# Side-chain swaps in a nanobody against LolB

The target was the Escherichia coli outer-membrane lipoprotein LolB: CSVTTPKGPGKSPDSPQWRQHQQDVRNLNQYQTRGAFAYISDQQKVYARFFWQQTGQDRYRLLLTNPLGSTELELNAQPGNVQLVDNKGQRYTADDAEEMIGKLTGMPIPLNSLRQWILGLPGDATDYKLDDQYRLSEITYSQNGKNWKVVYGGYDTKTQPAMPANMELTDGGQRIKLKMDNWIVK

The starting design was a 126-residue nanobody: QVQLVETGGGLVQPGGSLRLSCTASGFDTWFLLIRWVRQAPGKGLEWLSGIEEAADSITYADSVKGRFTISRDNAKNTLYLQMNSLQPDDTAVYFCAAILPLFDIMTRTPRNIVYWGQGTQVTVSS

Co-folded model of the target and the binder:
């Protein structure tokens, strides 16, 4: 397992190496990752294992299990149709995964942006910094009254392109920590 | 199954130092809140210090702040408690405990599991 921590001064977002990295990531047709997740706020503290898989344009699957491995929820999203099944087998449907997760769980996870950020792409954010390897180190993004700061703790270099291995998102008094233990990309 | 093994206890003179180790196995410690707790003769349990890796949090009881330092070696899944300026009232059995926070995401209900080590004796006397 090859995870690197950025060293030295960050590189310019205008660099051709950053443009090439973004293109390499955007050219991926399929990817999946698994790891650990923590949501921390004044109201609740949730630790889980996760599996994230994208197998088509706008089609993805998220599985959350508790730290002992029992399923908490499974979400399947496709255009116009988001389905969630909880640990009692209850099914929910909606057209927006981020809104559904926030309503059902009380965790306002920025899932729409996270789809890009988890890949090491800035999405709609224009305020970001690179590490010394021409990959994202930090994003600042304000939307809908939320002020997110995203910090990347390292990259998994076993894949081409390298993919994020650790990241933390903060907004006021809440934090989301992700540890990606493994990537499979195509 | 979480297993915790403490080492490093012993006899020391007042003003001395000891370093306790707690080695965790059988579970990803990223999910664990790991704490040092002690029980003096004839007394109840006293929480001393704790670490929560996912939250980047280290805390100390007022009674040991400044004298005890908790640290970890990520490569060895080992937690250390450095104890300085020991006094006779620090005499106790010292336990490493791990709390696995379980939380039912849909009902928002917490349920914790606590695992205990066997304890290690620390005796401070002249």
């Amino acid at each position: 397992c090859s995870v690197t921590t950025p060293k030295g001064p960050g590189k310019s977002p205008d660099s051709p190496q950053w443009r090439q990295h973004q293109q390499d990531v955007r050219n991926l047709n399929q990817y999946q990752t698994r790891g650990a997740f923590a949501y921390i706020s004044d109201q609740q503290k949730v630790y889980a294992r996760f599996f994230w898989q994208q197998t088509g344009q706008d089609r993805y699957r998220l599985l959350l299990t508790n730290p002992l491995g029992s399923t908490e929820l499974e979400l399947n999203a496709q255009p116009g149709n988001v389905q969630l099944v909880d640990n009692k087998g209850q099914r929910y449907t909606a057209d927006d995964a981020e809104e559904m997760i926030g309503k059902l769980t009380g965790m306002p996870i920025p899932l729409n942006s996270l789809r890009q950020w988890i890949l090491g792409l800035p999405g709609d954010a224009t305020d970001y910094k690179l590490d010394d390897q021409y990959r994202l180190s930090e994003i600042t993004y304000s939307q809908n009254g939320k002020n997110w700061k995203v910090v990347y703790g390292g990259y998994d270099t076993k894949t081409q392109p390298a993919m994020p291995a650790n990241m933390e998102l903060t907004d006021g008094g809440q934090r989301i920590k992700l540890k990606m233990d493994n990537w499979i990309v195509k | 199954q979480v297993q915790l093994v403490e080492t490093g206890g012993g006899l020391v003179q007042p003003g001395g130092s000891l370093r306790l180790s707690c080695t965790a196995s059988g579970f990803d410690t990223w999910f664990l809140l790991i704490r040092w707790v002690r029980q003096a003769p004839g007394k109840g349990l006293e929480w001393l210090s704790g670490i929560e890796e996912a939250a980047d949090s280290i805390t100390y009881a007022d009674s040991v702040k400044g004298r005890f330092t908790i640290s970890r070696d990520n490569a060895k899944n080992t937690l250390y408690l450095q104890m300085n300026s020991l006094q006779p009232d620090d005499t106790a059995v010292y336990f490493c405990a791990a709390i696995l926070p379980l939380f039912d995401i849909m009902t928002r209900t917490p349920r914790n599991i606590v695992y205990w080590g066997q304890g290690t004796q620390v005796t401070v006397s002249s």

All structures and binding effects were computed, and none was tested experimentally. Numbering runs sequentially along each chain, not by an antibody scheme.

In CDR1, Trp30 and Phe31 lay against LolB's strands around Ala36. CDR2 paired Glu52 and Asp56 with target Lys45, Arg175 and Lys177. CDR3 covered the target's Pro67–Leu68 loop and reached the helix bearing Leu104 and Thr105.

## 1. p.Ile105Arg

With p.Ile105Arg in place, LolB was predicted to be engaged far worse than by the starting design. In CDR3, Ile105 had rested against target Val46, Glu72 and Thr105, with a backbone hydrogen bond to Glu72. Arginine instead hydrogen-bonded to target Gln44 and the Thr105 backbone, apparently a poor exchange for nonpolar packing.

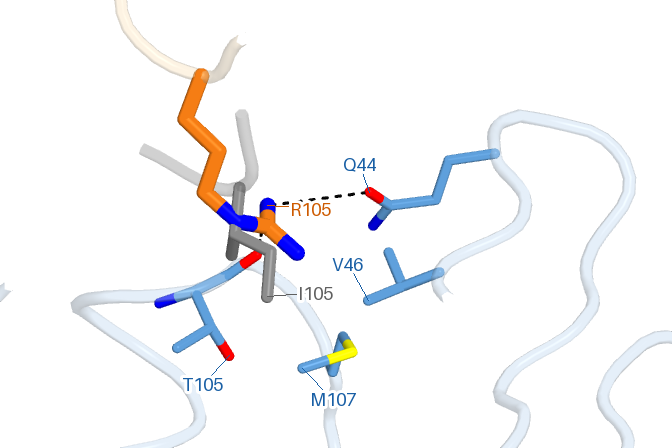
p.Ile105Arg (old side chain gray, new orange) with target Gln44, Val46 and Thr105 (blue), the old binder laid onto the new pose. Throughout, dashed lines are the polar contacts of just the one model drawn; the text follows the consensus of the predictions, so the two can differ.

## 2. p.Ile105Tyr

Relative to the starting design, p.Ile105Tyr left the predicted association about the same and was not kept. Unlike arginine, tyrosine stayed against target Val46, Glu72 and Thr105, though it too lost the backbone bond. Preserving the packing therefore seemed to matter more.

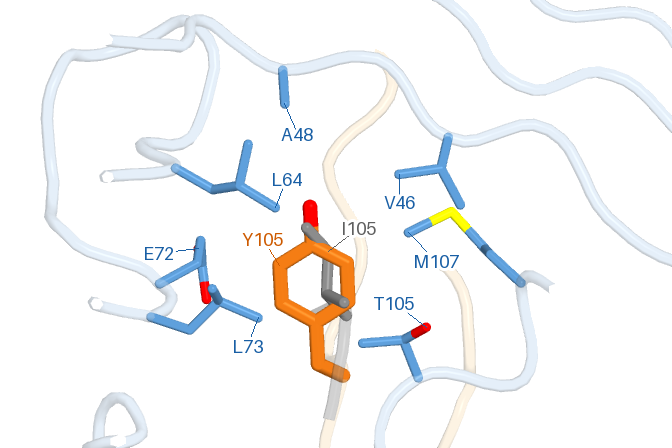
p.Ile105Tyr with target Val46, Glu72 and Thr105.

## 3. p.Phe31Gln

The swap p.Phe31Gln was made in CDR1, and predicted binding declined sharply. The ring had touched target Ala36, Tyr47, Ala48, Arg49 and Pro67. Glutamine retained Ala36 and Tyr47 and hydrogen-bonded to the Ala48 backbone, but probably could not replace the broad aromatic face. The starting design remained the current lead.

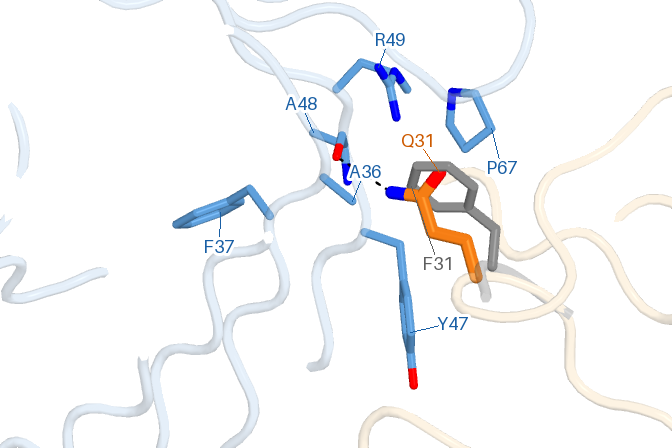
p.Phe31Gln with target Ala36, Tyr47, Ala48 and Pro67.

## 4. p.Pro101Asn/p.Asp104Ile

With p.Pro101Asn/p.Asp104Ile in CDR3, modelled engagement was slightly better, and this mutant became the current lead. Pro101 had leaned on target Tyr47, whereas asparagine only grazed Lys45 and Tyr47. Asp104 had sat near the negative charge of target Glu72, which isoleucine merely brushed. Relief of that repulsion may have helped, but this mutant could not separate the swaps.

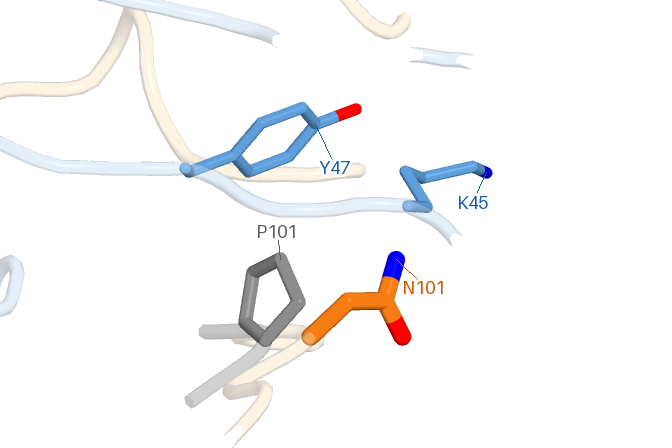
p.Pro101Asn with target Lys45 and Tyr47.

## 5. p.Phe103Tyr/p.Met106Phe

Relative to the current lead, p.Phe103Tyr/p.Met106Phe in CDR3 scarcely altered the predicted association and was set aside. Tyr103 kept contact with target Gln44 and Val46, adding Lys45 and a hydrogen bond to Gln44. Phe106 traded target Tyr92 for Leu73, Leu84 and Thr105. Binder Glu52 meanwhile lost its hold on target Tyr47, perhaps offsetting these gains.

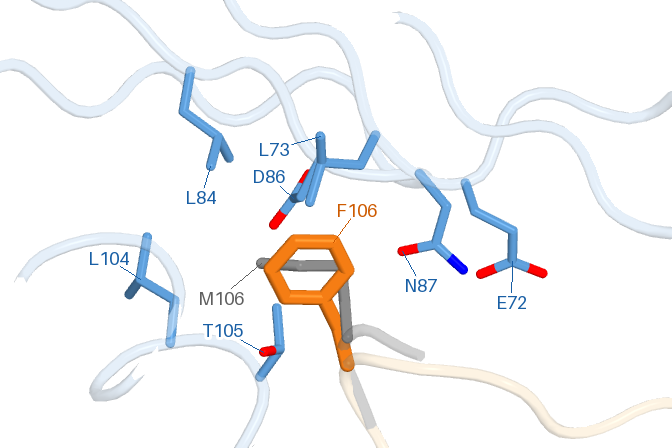
p.Met106Phe with target Leu73, Leu84, Asp86 and Leu104.

## 6. p.Val114Thr

The binder received p.Val114Thr in CDR3; predicted binding improved, and the swap was carried forward. Neither residue made steady contact with LolB. Binder Asn101 gained a hydrogen bond to the target Lys45 backbone, so the more polar threonine may have influenced the loop's shape, but no direct contact explained the gain.

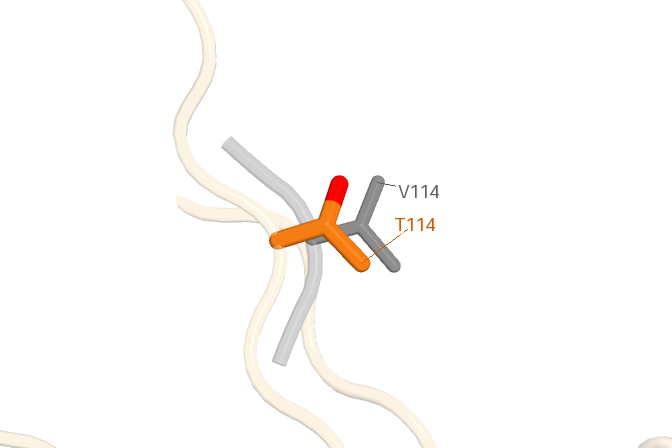
p.Val114Thr, with no target residue close enough to be drawn.

## 7. p.Phe31Glu

With p.Phe31Glu in place, modelled engagement was far worse than for the current lead. Glutamate formed a salt bridge with target Arg49 but gave up all the ring's packing on the strands and Pro67. A charge pair seemed no substitute for covering this largely nonpolar patch.

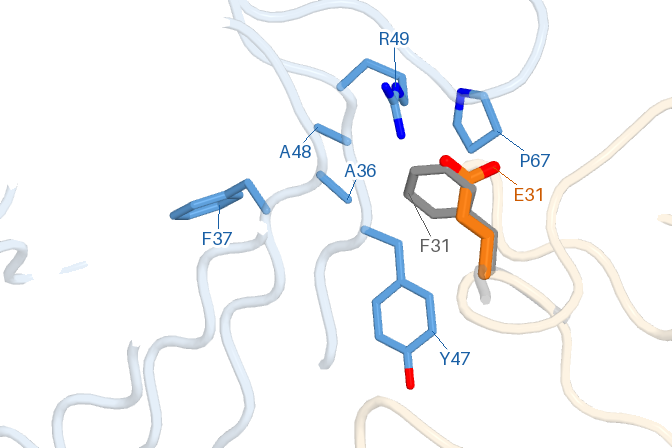
p.Phe31Glu with target Ala36, Tyr47, Arg49 and Pro67.

## 8. p.Phe103Ser

Relative to the current lead, p.Phe103Ser strengthened the predicted association and was adopted. Phenylalanine had lain against target Gln44 and Val46, whereas serine hydrogen-bonded to the Lys45 backbone. No other contacts changed, suggesting that this stretch of strand suited a small polar partner better than a ring.

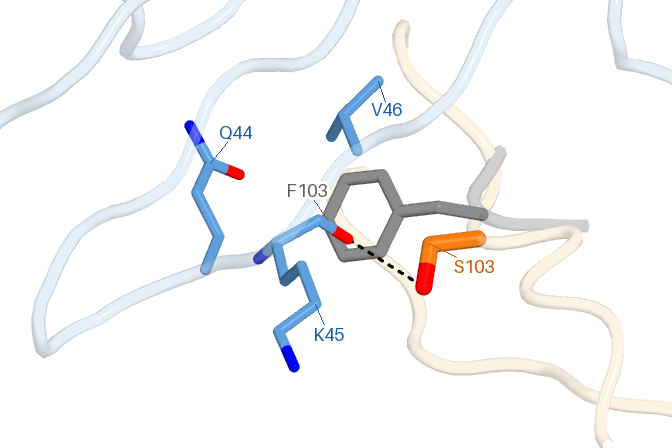
p.Phe103Ser with target Gln44, Lys45 and Val46.

## 9. p.Phe31Trp/p.Ala54Trp

The swaps p.Phe31Trp/p.Ala54Trp were made together, and predicted binding fell steeply. Trp31 left target Ala48, Arg49 and Pro67 for Phe37, Ala38 and Lys177, while binder Trp30 lost target Ala36 and Phe37. In CDR2, Trp54 spread beyond alanine's small footprint onto target residues including Ala38 and Ile40. The large rings may have crowded one surface, though neither could be blamed alone.

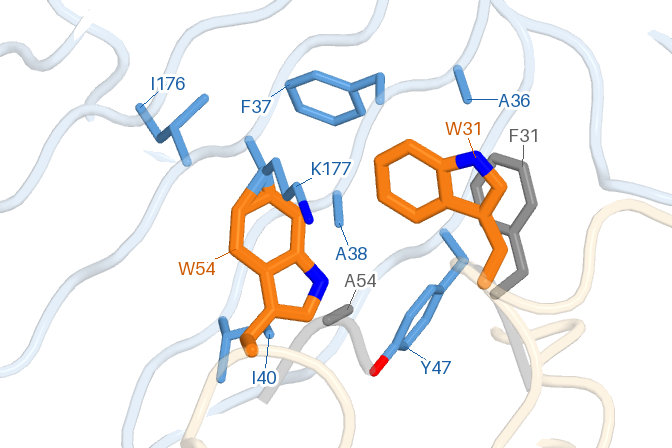
p.Phe31Trp/p.Ala54Trp with target Ala38, Ile40, Tyr47 and Lys177, the old binder laid onto the new pose.

## 10. p.Asn101Pro

With p.Asn101Pro restoring the original residue, LolB was predicted to be engaged far worse than by the current lead. Proline still touched target Tyr47 but, lacking a hydrogen-bond donor, lost the bond to the Lys45 backbone. CDR2 also lost backbone bonds to target Arg175 and Lys177. This reversal isolated the value of Asn101, at least alongside Ser103, Ile104 and Thr114.

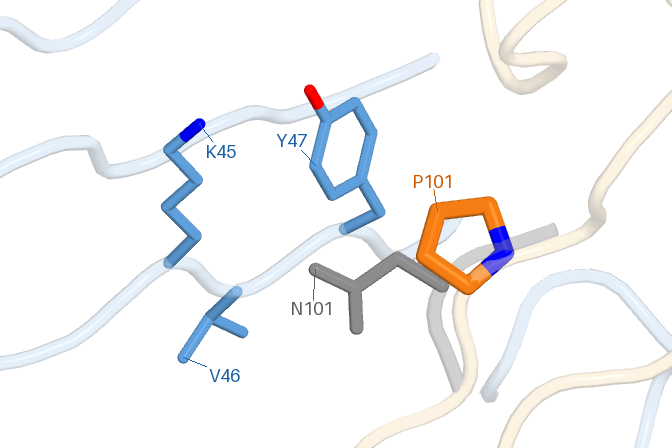
p.Asn101Pro with target Lys45, Val46 and Tyr47.

## 11. p.Ala55Tyr

Compared with the current lead, p.Ala55Tyr in CDR2 weakened the modelled association. Tyrosine kept alanine's backbone bond to target Arg175 and settled against Ile40 and Arg175. However, binder Asp56 lost its salt bridge to Arg175, and Ser103 its bond to target Lys45, which plausibly outweighed the added packing.

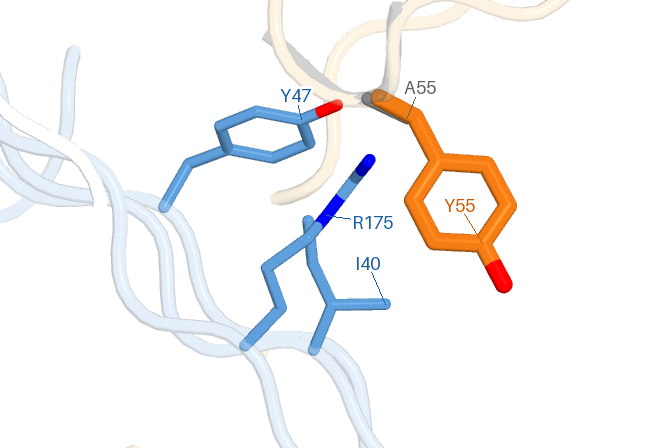
p.Ala55Tyr with target Ile40, Tyr47 and Arg175.

## 12. p.Leu100Tyr

The swap p.Leu100Tyr was made in CDR3; predicted binding was essentially unchanged, and the current lead stood. Tyrosine covered target Pro67 and Leu68 as leucine had, while binder Phe27 lost both. That target loop appeared to accept either an aliphatic or an aromatic partner here.

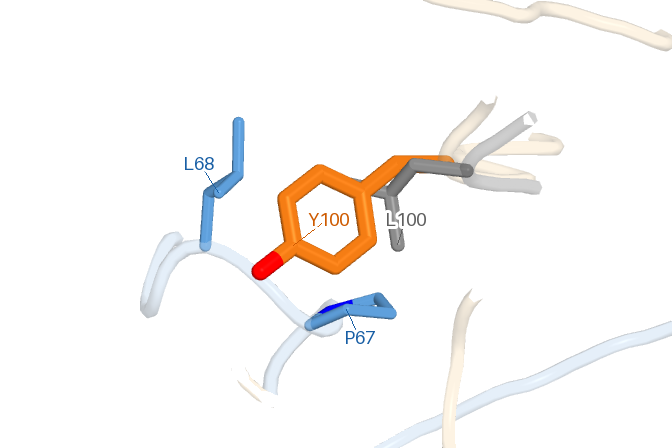
p.Leu100Tyr with target Pro67 and Leu68.

## 13. p.Met106Phe/p.Thr114Asp

With p.Met106Phe/p.Thr114Asp in place, computed engagement was worse than for the current lead. Phe106 again exchanged target Tyr92 for Leu73, Leu84 and Thr105, and Asp114, like threonine, had no lasting target contact. Binder Ile105 lost target Leu64 and its backbone bond to Glu72. The earlier neutral mutant containing Phe106 cast some suspicion on Asp114, but neither swap was tested alone.

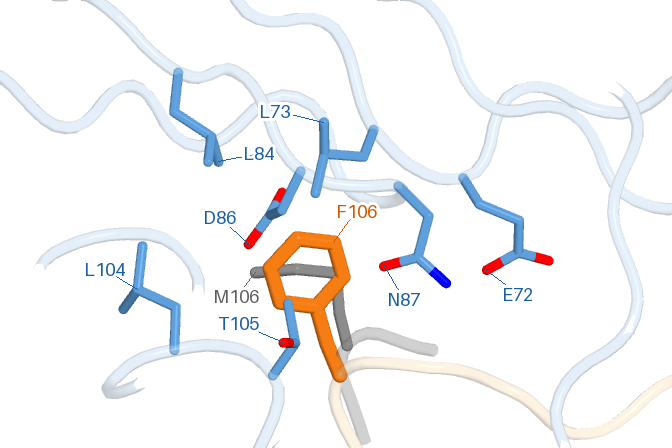
p.Met106Phe with target Leu73, Leu84, Leu104 and Thr105.

## 14. p.Ala55Gln

Relative to the current lead, p.Ala55Gln made little difference to the predicted association and was not kept. Like tyrosine, glutamine reached target Ile40, retained the backbone bond to Arg175 and cost binder Ser103 its hydrogen bond. The salt bridge from binder Asp56 to Arg175 survived, possibly explaining the milder outcome.

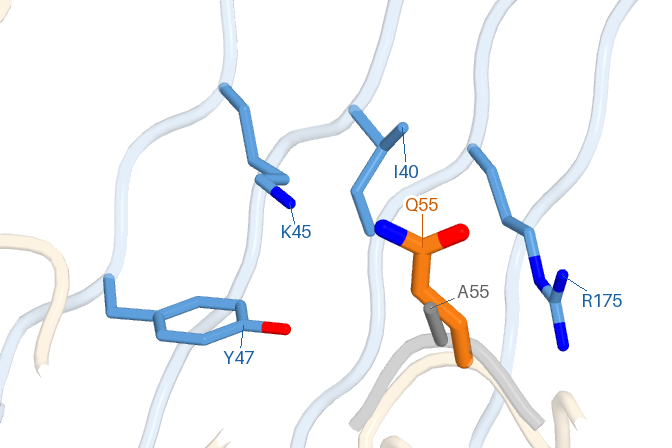
p.Ala55Gln with target Ile40, Lys45 and Arg175.

## 15. p.Phe31Glu

The swap p.Phe31Glu was made again, now alongside Ser103, and the predicted outcome was a large decline. A salt bridge to target Arg49 once more replaced the aromatic contacts, and binder Trp30 again lost target Lys179. The gain in CDR3 apparently had not made the ring dispensable.

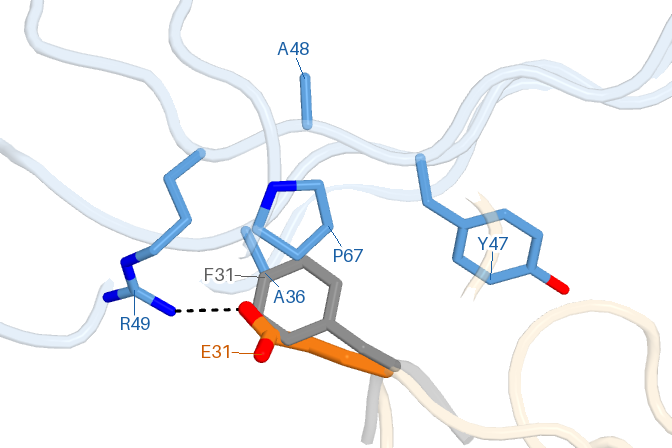
p.Phe31Glu with target Ala36, Tyr47 and Arg49.

## 16. p.Leu102Ile/p.Arg108His

With p.Leu102Ile/p.Arg108His in CDR3, LolB was predicted to be engaged less well than by the current lead. Leu102 had spanned target Asn66, Pro67 and Leu68, but the β-branched isoleucine reached only Leu68. His108 kept hydrogen bonds to the backbone of target Leu104 and Thr105 but lost the longer arginine's bond to Lys103. Either loss could have contributed.

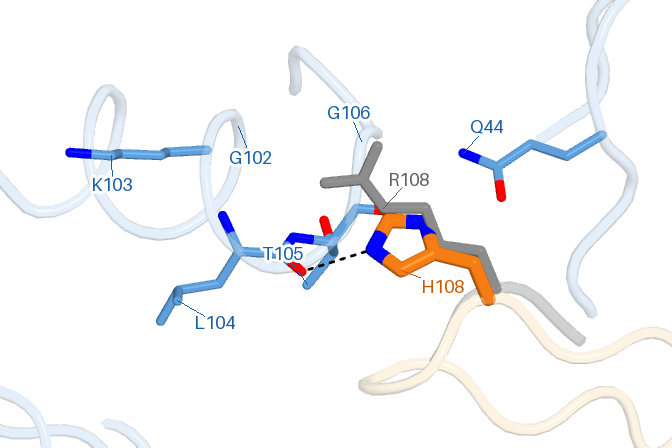
p.Arg108His with target Lys103, Leu104 and Thr105.

## The final design and what LolB wants

The best design was mutant 8, carrying p.Pro101Asn/p.Phe103Ser/p.Asp104Ile/p.Val114Thr, with a confidently modelled interface and far better predicted binding than the start: QVQLVETGGGLVQPGGSLRLSCTASGFDTWFLLIRWVRQAPGKGLEWLSGIEEAADSITYADSVKGRFTISRDNAKNTLYLQMNSLQPDDTAVYFCAAILNLSIIMTRTPRNITYWGQGTQVTVSS

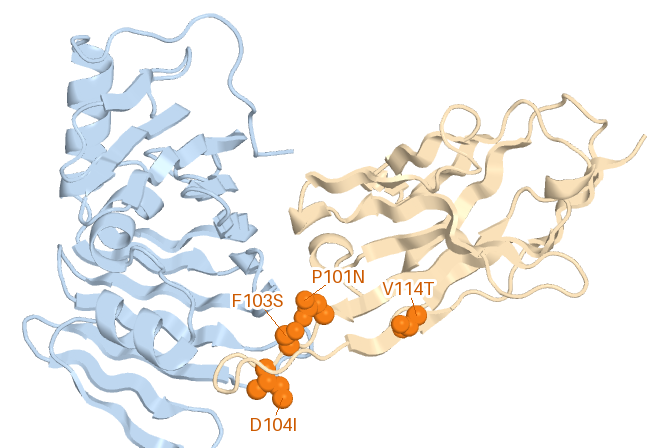
The final complex, with LolB pale blue, the nanobody pale orange and side chains that differ from the start as orange spheres.

The predictions favor nonpolar packing combined with hydrogen bonds to LolB's backbone. On the binder, that means phenylalanine at 31, isoleucine or tyrosine at 105, and leucine or tyrosine at 100, with compact polar Asn101 and Ser103 facing the backbone of target Lys45. They also favor threonine at 114 and alanine or glutamine at 55. Leu102, Arg108 and an uncharged residue at 104 have support only from paired swaps.

They disfavor polar or charged replacements at 31 and arginine at 105, even when a new hydrogen bond or salt bridge forms, as well as proline at 101, tyrosine at 55, and tryptophans together at 31 and 54.